# Recognizing a mixed charged and apolar surface on an S-protein homolog

A surface that mixes charged and apolar groups poses a double problem. Covering its apolar side chains releases water favorably, but covering the neighboring charges is costly unless they receive new partners. The target here, an S-protein homolog from Phaseoleae, presents such a surface across its strands and loops, and the binder is a helical miniprotein of 92 residues.

Target sequence: MVSILYLLLTMVLGMQVKGIDGGVVAFEAKDGLFPSKVLIEMMNFIEKEHLIVHCKDKHHDLGAHTINTGETYSFVVTPNVFAKVTLYFCKFYLGSSSHYFDIYRQDRDNCPGHDCYWGIFEDGLCRLNLKSRQCYGWNEN

Starting binder sequence: MDEDEAERAEREFKEAMKDAEELFKDEVEKARRRKRERGDDGGGGRPTKKDLLVAMRRAMRRLAERVGDEELYRRVKKEFMLEMFDYIMSAQ

Modelled complex:
């Protein structure tokens, strides 16, 4: 008797085994129902300098953006559903210096509510929406 | 750093943290007043998460002017933001 297990699997996984019940449940896993989107947000806490940030990953170049003091910049990431390999990194221009930071690493970041919120400071970035204190220096050269 | 310098540094840090709290409260109240004068949605001027984040940014800008020592300012800003994070993010 497979009916109960079949129903549990379709309800829990959101998937349908074709050919068992002749189309009783029409949805399939191919419609992108599984990819979760994560919002990456960053706020500039450097009061004495404007900030230019240039973020990208392997396939997307998000361009350069100015983040004035007290402003935020955000963008959406769709993490890889098969492996924790999604990586976005940014170059930060702080007046006469520049630094790199991995703004999103799928194997590192827990984004409660699908929101990774960062505060940008002179010596690195801190997560703003985690209960544990997590601050990082700039990426090492 | 000798022990007297460490004690002075700790007193300066605690004083700057109190300043940060006062500045934040002041900026929150200014934000509430601006909402009431605008007559915007929600009535009563209750601050949102965004209002509190703006107030925090404005408070830290003012703190930078008060605390001449840049290293002290950066330490206070980071510690204050981390301590107040849950308060800010729970607003709605």
């Amino acid at each position: 008797m497979v009916s109960i297990l079949y129903l549990l699997l379709t309800m829990v996984l959101g998937m349908q085994v074709k050919g068992i019940d002749g189309g009783v449940v029409a949805f399939e896993a191919k419609d992108g129902l599984f990819p979760s989107k994560v919002l990456i947000e960053m706020m500039n806490f450097i009061e004495k300098e404007h900030l230019i940030v240039h973020c990208k990953d392997k396939h997307h170049d998000l361009g350069a953006h100015t983040i004035n003091t007290g402003e935020t910049y955000s963008f959406v990431v769709t993490p890889n559903v098969f492996a924790k390999v999604t990586l976005y990194f940014c170059k930060f221009y702080l007046g006469s210096s520049s630094h790199y930071f991995d703004i999103y690493r799928q194997d590192r970041d827990n984004c409660p509510g699908h929101d990774c919120y960062w505060g940008i400071f002179e010596d690195g970035l801190c997560r703003l929406n985690l209960k544990s204190r997590q601050c990082y220096g700039w990426n090492e050269n | 750093m000798d022990e007297d310098e460490a004690e002075r540094a700790e007193r300066e840090f605690k004083e700057a943290m109190k300043d940060a709290e006062e500045l934040f409260k002041d900026e929150v109240e200014k934000a509430r007043r601006r909402k009431r004068e605008r007559g915007d949605d929600g009535g009563g001027g209750r601050p949102t998460k965004k209002d509190l984040l703006v107030a925090m940014r404005r408070a830290m800008r003012r703190l930078a002017e008060r605390v001449g020592d840049e290293e002290l300012y950066r330490r206070v800003k980071k510690e204050f933001m981390l301590e107040m994070f849950d308060y800010i993010m729970s607003a709605q």

All structures and effects on binding described here are computed, not measured. The variants form a ranked series, each made from and compared with the working design, the best up to that point. Substitutions are always in the binder.

## The contact face of helices 2 and 3

Trial 1 puts valine in place of Leu53, methionine in place of Lys78 and tryptophan in place of Glu79, and the variant underperforms in silico. In the starting design, Leu53 on helix 2 rests against target Met43. On helix 3, Lys78 lies along target Phe121 and Cys126 and forms a salt bridge with target Asp123, while Glu79 pairs with target Arg133. The variant cannot be placed reliably on the target. Removing the charges is a plausible cause, although no single substitution can be blamed.

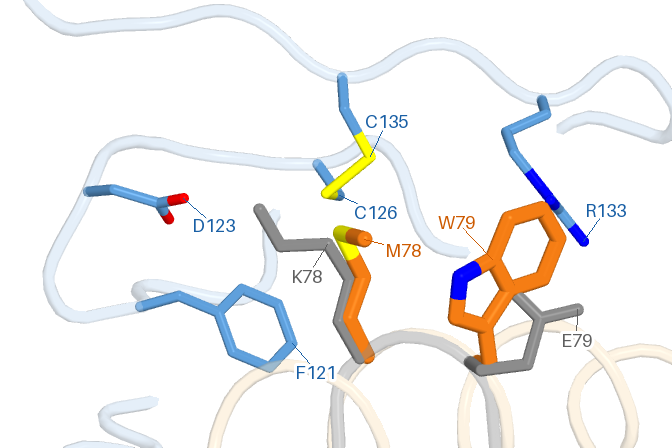
Methionine in place of Lys78 and tryptophan in place of Glu79 near target Phe121, Asp123 and Arg133, with old side chains gray, new ones orange and target residues blue. Dashes in these pictures mark polar contacts in a single prediction; only those that persist from model to model count as bonds in the text.

Trial 2 combines leucine in place of Lys77, tyrosine in place of Lys78 and threonine in place of Phe85. A weaker binder is expected. Binder Lys77 normally bridges target Glu47 and Glu122 and donates a hydrogen bond to the backbone of target Phe45, neither of which leucine can do. Binder Phe85 covers target Leu128 and Asn129. No dependable binding geometry emerges, perhaps because charge pairing and apolar cover diminish together.

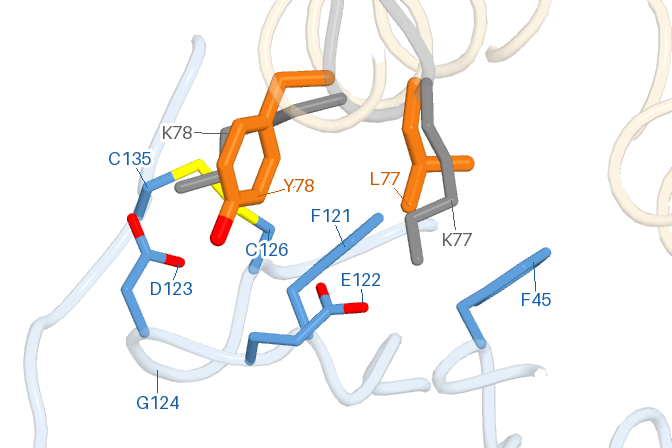
Leucine in place of Lys77 and tyrosine in place of Lys78, with target Phe45, Phe121, Glu122 and Asp123.

With tyrosine in place of Met60 and valine in place of both Tyr73 and Lys77, trial 3 underperforms in silico. All the replaced residues meet target Glu47: Met60 grazes it, Tyr73 hydrogen-bonds to it and Lys77 balances its charge. The variant's position is uncertain, but valines would presumably leave that carboxylate poorly compensated.

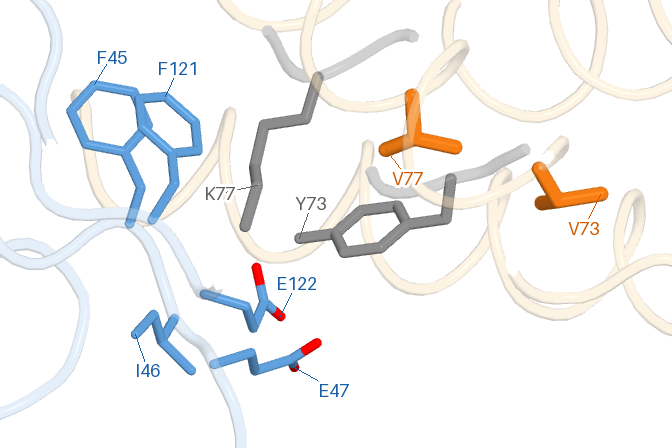
Valine in place of Tyr73 and Lys77, near target Phe45, Glu47 and Glu122.

## Helix 2 and its surroundings

Trial 4 puts tyrosine in place of Arg57 and outperforms the starting design in silico by a wide margin. The arginine contacts only target Gly70. Tyrosine keeps that contact, extends over target Phe45 and Thr69, and hydrogen-bonds to the backbone of target Asn44. The binder shifts, bringing its Phe85 against target Phe45 while its Lys77 loses the backbone hydrogen bond. A broad, rigid ring probably covers this patch better than a flexible charged chain. Tyr57 enters the working design.

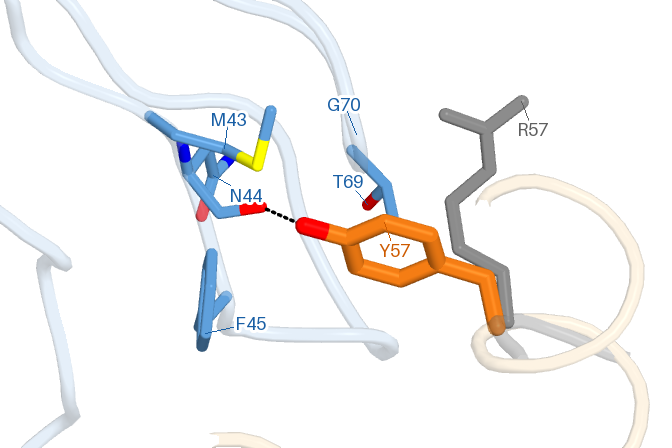
Tyrosine in place of Arg57, with target Asn44, Phe45, Thr69 and Gly70.

Phenylalanine in place of Met56, in trial 5, is expected to give a much weaker binder. Met56 has no persistent contact with the target, and the variant has no reliable placement, so the contacts do not explain the loss.

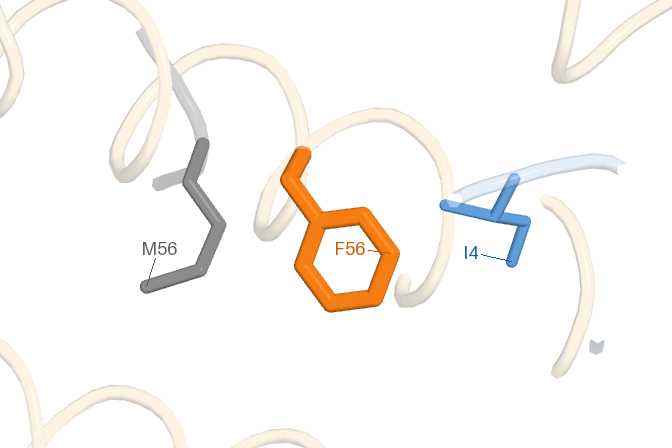
Phenylalanine in place of Met56, with target Ile4.

Trial 6, asparagine in place of Arg74, underperforms heavily in silico. The arginine, on helix 3, lies against target Glu122, and without it the complex is poorly defined. A shorter, neutral side chain may serve that acidic neighbor less well in this particular arrangement of the binder.

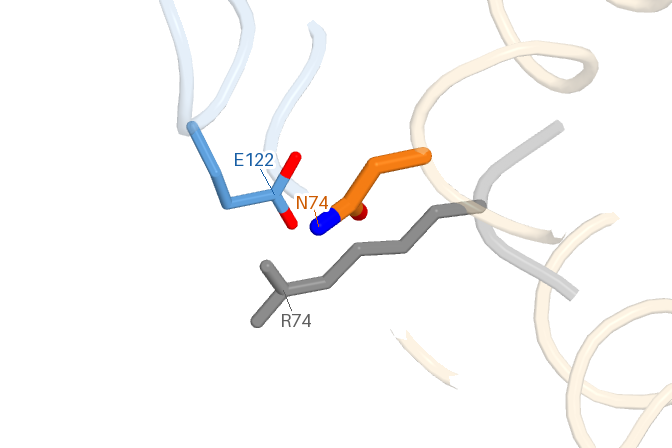
Asparagine in place of Arg74, beside target Glu122.

In trial 7, phenylalanine stands in place of Glu21, and a far weaker binder is expected. This helix 1 residue has no regular partner on the target, and the variant docks uncertainly. The contacts offer no explanation.

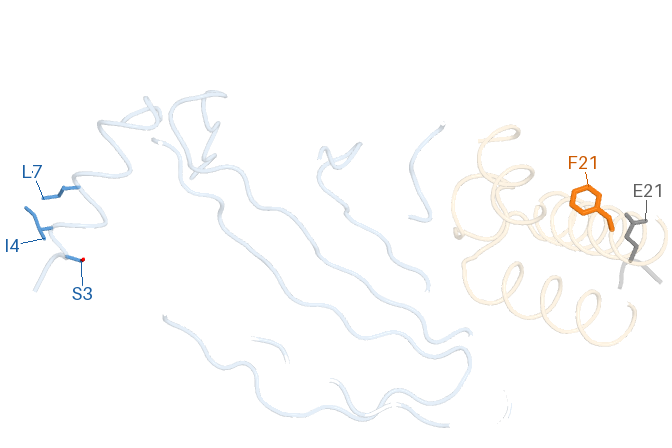
Phenylalanine in place of Glu21, with target Ser3, Ile4 and Leu7.

Trial 8 brings tyrosine in place of Phe13, arginine in place of Tyr57 and asparagine in place of Met84. It greatly underperforms in silico. Binder positions 13 and 84 make no lasting target contact before or after. Arg57 touches target Gly70 and hydrogen-bonds to its backbone, but gives up target Asn44, Phe45 and Thr69. As the binder moves, its Lys77 regains the backbone hydrogen bond, while its Leu82 leaves target Phe121 and its Phe85 leaves target Phe45. Given trial 4, losing the ring is the likeliest cause, though the other substitutions may contribute.

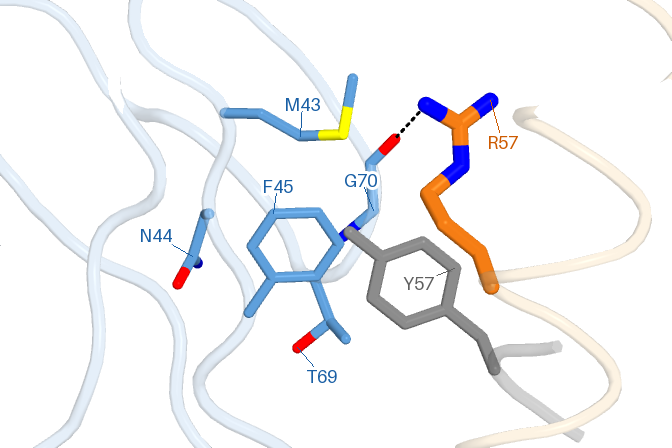
Arginine in place of Tyr57, with target Asn44, Phe45, Thr69 and Gly70.

Trial 9 joins phenylalanine in place of Met56, arginine in place of Tyr57 and asparagine in place of Arg74. The combination outperforms the working design in silico. Arg57 again reaches only target Gly70, but Phe56 now meets target Phe45, and Asn74 maintains contact with target Glu122. In the shifted complex, binder Leu53 settles on target Met43 and binder Lys77 hydrogen-bonds to the target's Phe45 backbone. Against these gains, binder Arg61 leaves target Glu47, binder Leu82 leaves target Phe121 and Arg133, and binder Lys78 approaches the like charge of that arginine.

Each of these substitutions has appeared in an underperforming variant, so their effects do not simply add. One reading is that target Phe45 favors an aromatic partner on helix 2, which position 56 can supply when its surroundings allow. All three are carried forward.

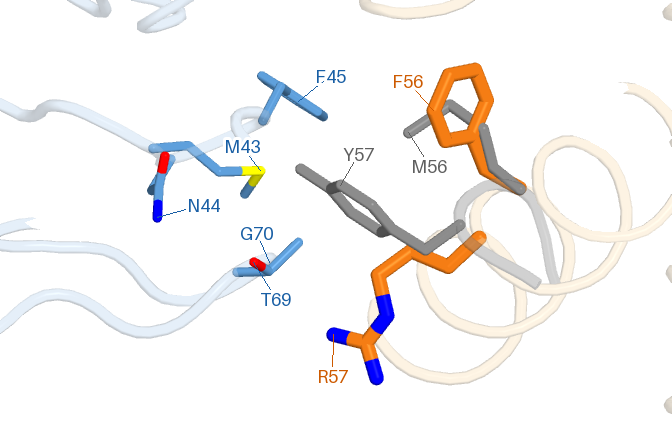
Phenylalanine in place of Met56 and arginine in place of Tyr57, near target Met43, Phe45 and Gly70.

## The charged loops and the target's Phe45

Trial 10 places isoleucine at the site of Lys77 and is expected to yield a much weaker binder. The lysine lies against target Phe45, hydrogen-bonds to its backbone and pairs with target Glu122. Isoleucine could offer only apolar contact, and no trustworthy complex results. This isolates what trials 2 and 3 suggest: position 77 appears to need its ammonium group.

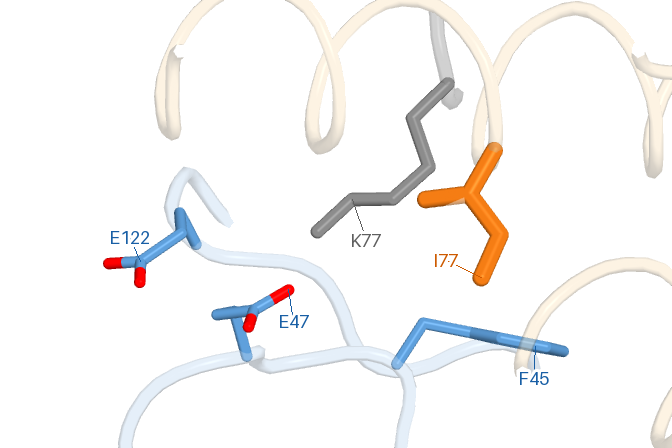
Isoleucine in place of Lys77, among target Phe45, Glu47 and Glu122.

With alanine in place of Glu79, trial 11 underperforms sharply in silico. The carboxylate that pairs with target Arg133 is gone, and the binder's placement becomes doubtful. That salt bridge may matter especially because binder Lys78 holds another positive charge nearby.

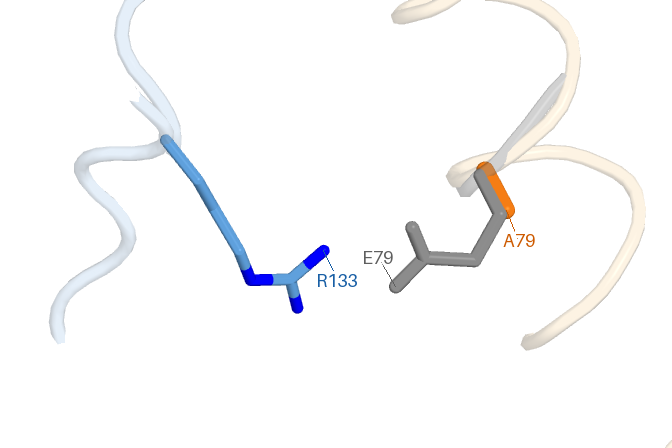
Alanine in place of Glu79, near target Arg133.

Trial 12 tests tyrosine in place of Phe56, and the expectation is a far weaker binder. Only a hydroxyl is added to the ring that meets target Phe45, yet the complex is no longer well defined. Burying that hydroxyl without a partner could be costly in this setting.

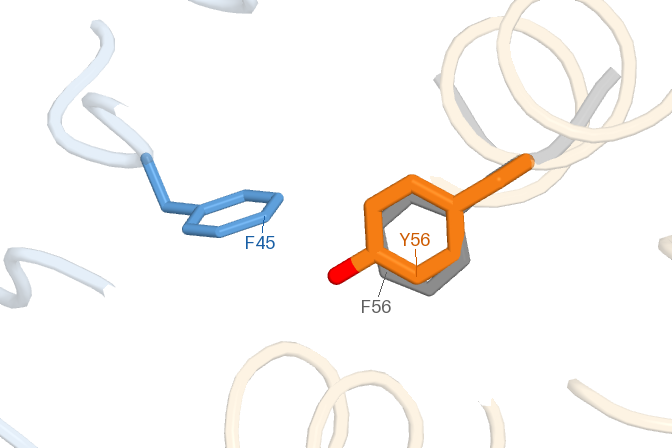
Tyrosine in place of Phe56, beside target Phe45.

Glutamate in place of Asn74, in trial 13, underperforms by a large margin in silico. The new side chain still touches target Glu122, but now sets one negative charge beside another. Binder Leu82 regains target Arg133, and binder Lys78 is no longer close to that arginine, yet repulsion between the carboxylates apparently outweighs both changes.

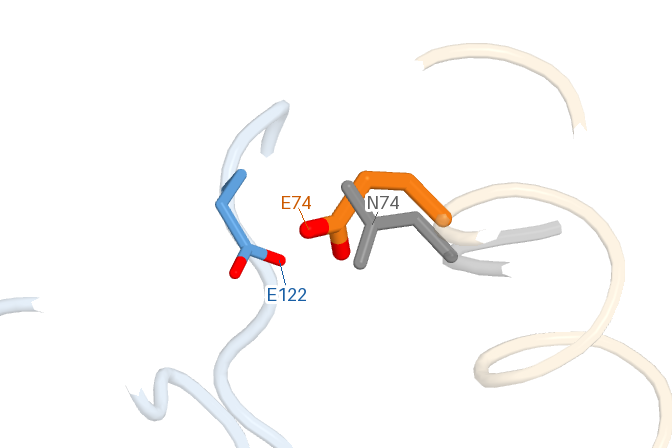
Glutamate in place of Asn74, beside target Glu122.

## The ends of the helix 3 contact face

Trial 14 introduces tyrosine in place of Phe56, lysine in place of Glu70 and serine in place of Phe85. It performs about the same in silico, and the working design is unchanged. Tyr56 keeps the contact with target Phe45, while Lys70 turns a salt bridge with target Lys48 into a meeting of like charges. Ser85 gives up target Tyr117 and Asn129 but stays against target Leu128 and hydrogen-bonds to its backbone. Binder Met89 also reaches target Met43. Gains and losses may cancel, although the contacts leave unclear why Tyr56 is tolerated here and not in trial 12.

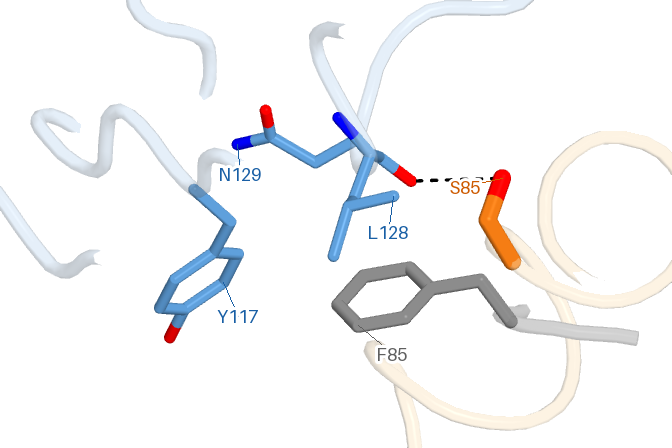
Serine in place of Phe85, with target Tyr117, Leu128 and Asn129.

Trial 15 has histidine in place of Glu70, tryptophan in place of Tyr73 and lysine in place of Leu82. This variant is expected to be a much weaker binder. The original residues respectively pair with target Lys48, hydrogen-bond to target Glu47 and rest on target Cys126. Without a credible structure for the variant, the lost polar partners and the added positive charge near target Arg133 are only possible causes.

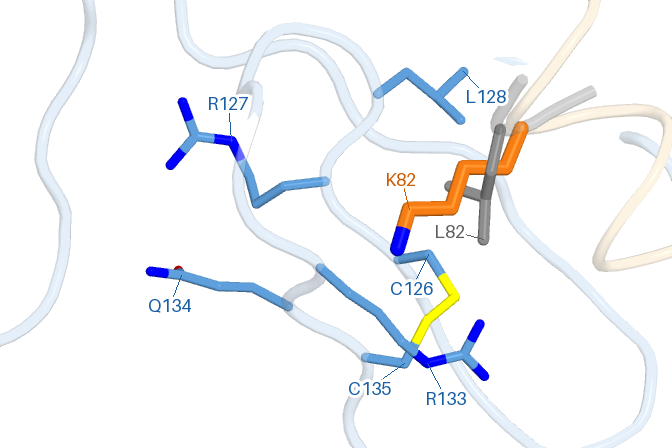
Lysine in place of Leu82, near target Cys126, Leu128 and Arg133.

## Across the middle of the interface

Trial 16 puts tryptophan in place of Arg57 and arginine in place of both Asn74 and Lys78. A stronger binder is expected. Trp57 spreads beyond target Gly70 onto target Phe45, Glu47 and Thr69, and Arg74 adds a salt bridge to its contact with target Glu122. Arg78 keeps the lysine's contacts, including the pairing with target Asp123 and the proximity to target Arg133. Wider aromatic cover and better charge matching probably help, though their shares cannot be separated. All three substitutions join the working design.

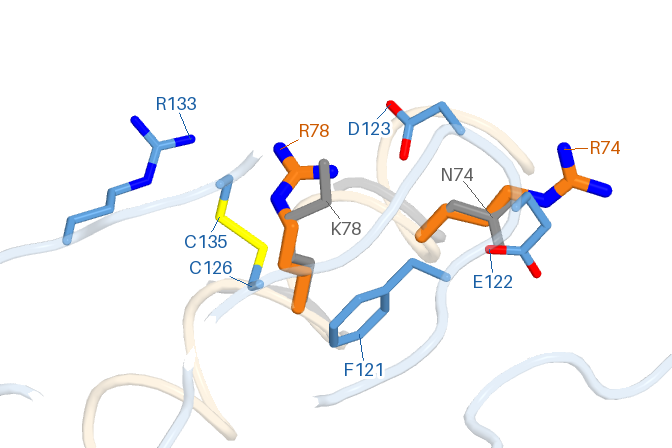
Arginine in place of Asn74 and Lys78, with target Phe121, Glu122, Asp123 and Arg133.

In trial 17, tyrosine in place of Phe56, phenylalanine in place of Arg74 and glutamine in place of Leu82 together underperform severely in silico. The charge facing target Glu122 disappears, while polar groups arrive where binder Phe56 meets target Phe45 and binder Leu82 meets target Cys126 and Arg133. The variant finds no convincing fit, plausibly because its polarity no longer matches the surface.

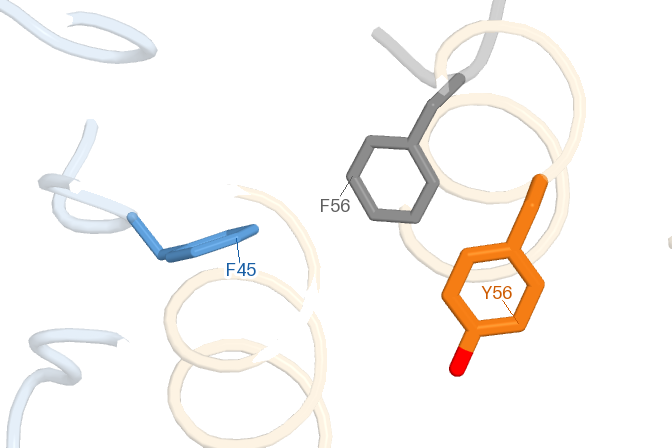
Tyrosine in place of Phe56, with target Phe45.

Trial 18 uses phenylalanine in place of Tyr73, alanine in place of Arg74 and arginine in place of Glu79, and is expected to give a far weaker binder. It removes the hydroxyl serving target Glu47 and the charge serving target Glu122, and reverses the charge opposite target Arg133. The resulting geometry is uncertain. Trial 11 suggests that losing Glu79 could be enough, but any of these changes may contribute.

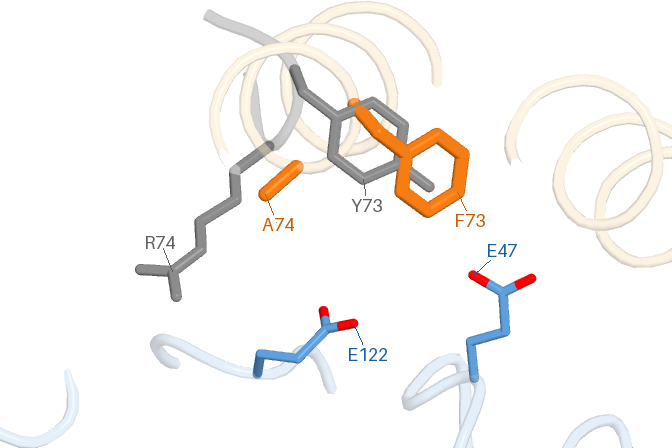
Phenylalanine in place of Tyr73 and alanine in place of Arg74, near target Glu47 and Glu122.

Trial 19, valine in place of Trp57, strongly underperforms in silico. Valine retains target Thr69 but loses target Phe45, Glu47 and Gly70. The binder shifts: its Arg61 gains target Glu47, its Leu53 leaves target Met43, and its Arg74 loses the salt bridge with target Glu122. Apolar character alone seems insufficient at position 57, where a broad ring may also help seat the rest of the interface.

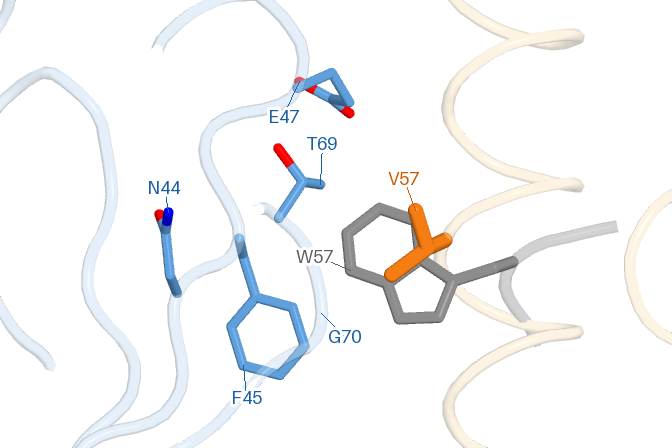
Valine in place of Trp57, with target Phe45, Glu47, Thr69 and Gly70.

## The interface as a whole

The best design is that of trial 16, which is expected to be a much stronger binder than the start. It carries phenylalanine in place of Met56, tryptophan in place of Arg57 and arginine in place of Lys78, with position 74 back at its original arginine. Its interface is predicted with confidence.

Final binder sequence: MDEDEAERAEREFKEAMKDAEELFKDEVEKARRRKRERGDDGGGGRPTKKDLLVAFWRAMRRLAERVGDEELYRRVKREFMLEMFDYIMSAQ

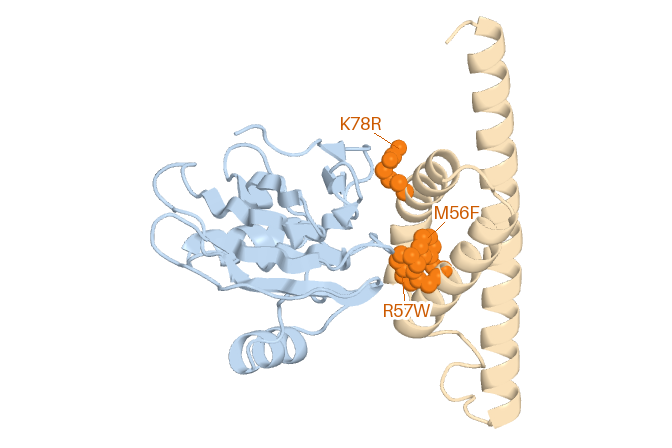
The whole final complex, with the target pale blue, the binder pale orange and the side chains that differ from the start as orange spheres.

On helix 2, the predictions favor aromatic cover for the target's Phe45, Thr69 and Gly70. A large ring at binder position 57 has the clearest support, while phenylalanine at 56 depends on its surroundings.

On helix 3, they favor complementary polar groups. Binder Lys77 serves target Glu47, Glu122 and the Phe45 backbone, and binder Glu79 pairs with target Arg133; single substitutions support both. The best design also matches its Arg74 to target Glu122, its Arg78 to target Asp123, its Glu70 to target Lys48 and its Tyr73 to target Glu47. Binder Leu53, Met81, Leu82 and Phe85 provide apolar contact, although none is tested alone and serine at 85 is tolerated in one combination.

The predictions disfavor an aliphatic residue at binder position 77, loss of the acid at 79, a negative charge at 74 and a small side chain at 57. Tyrosine at 56 is risky, as is phenylalanine at 21. They also favor judging positions 56, 57 and 74 together, since substitutions that underperform separately can outperform in combination.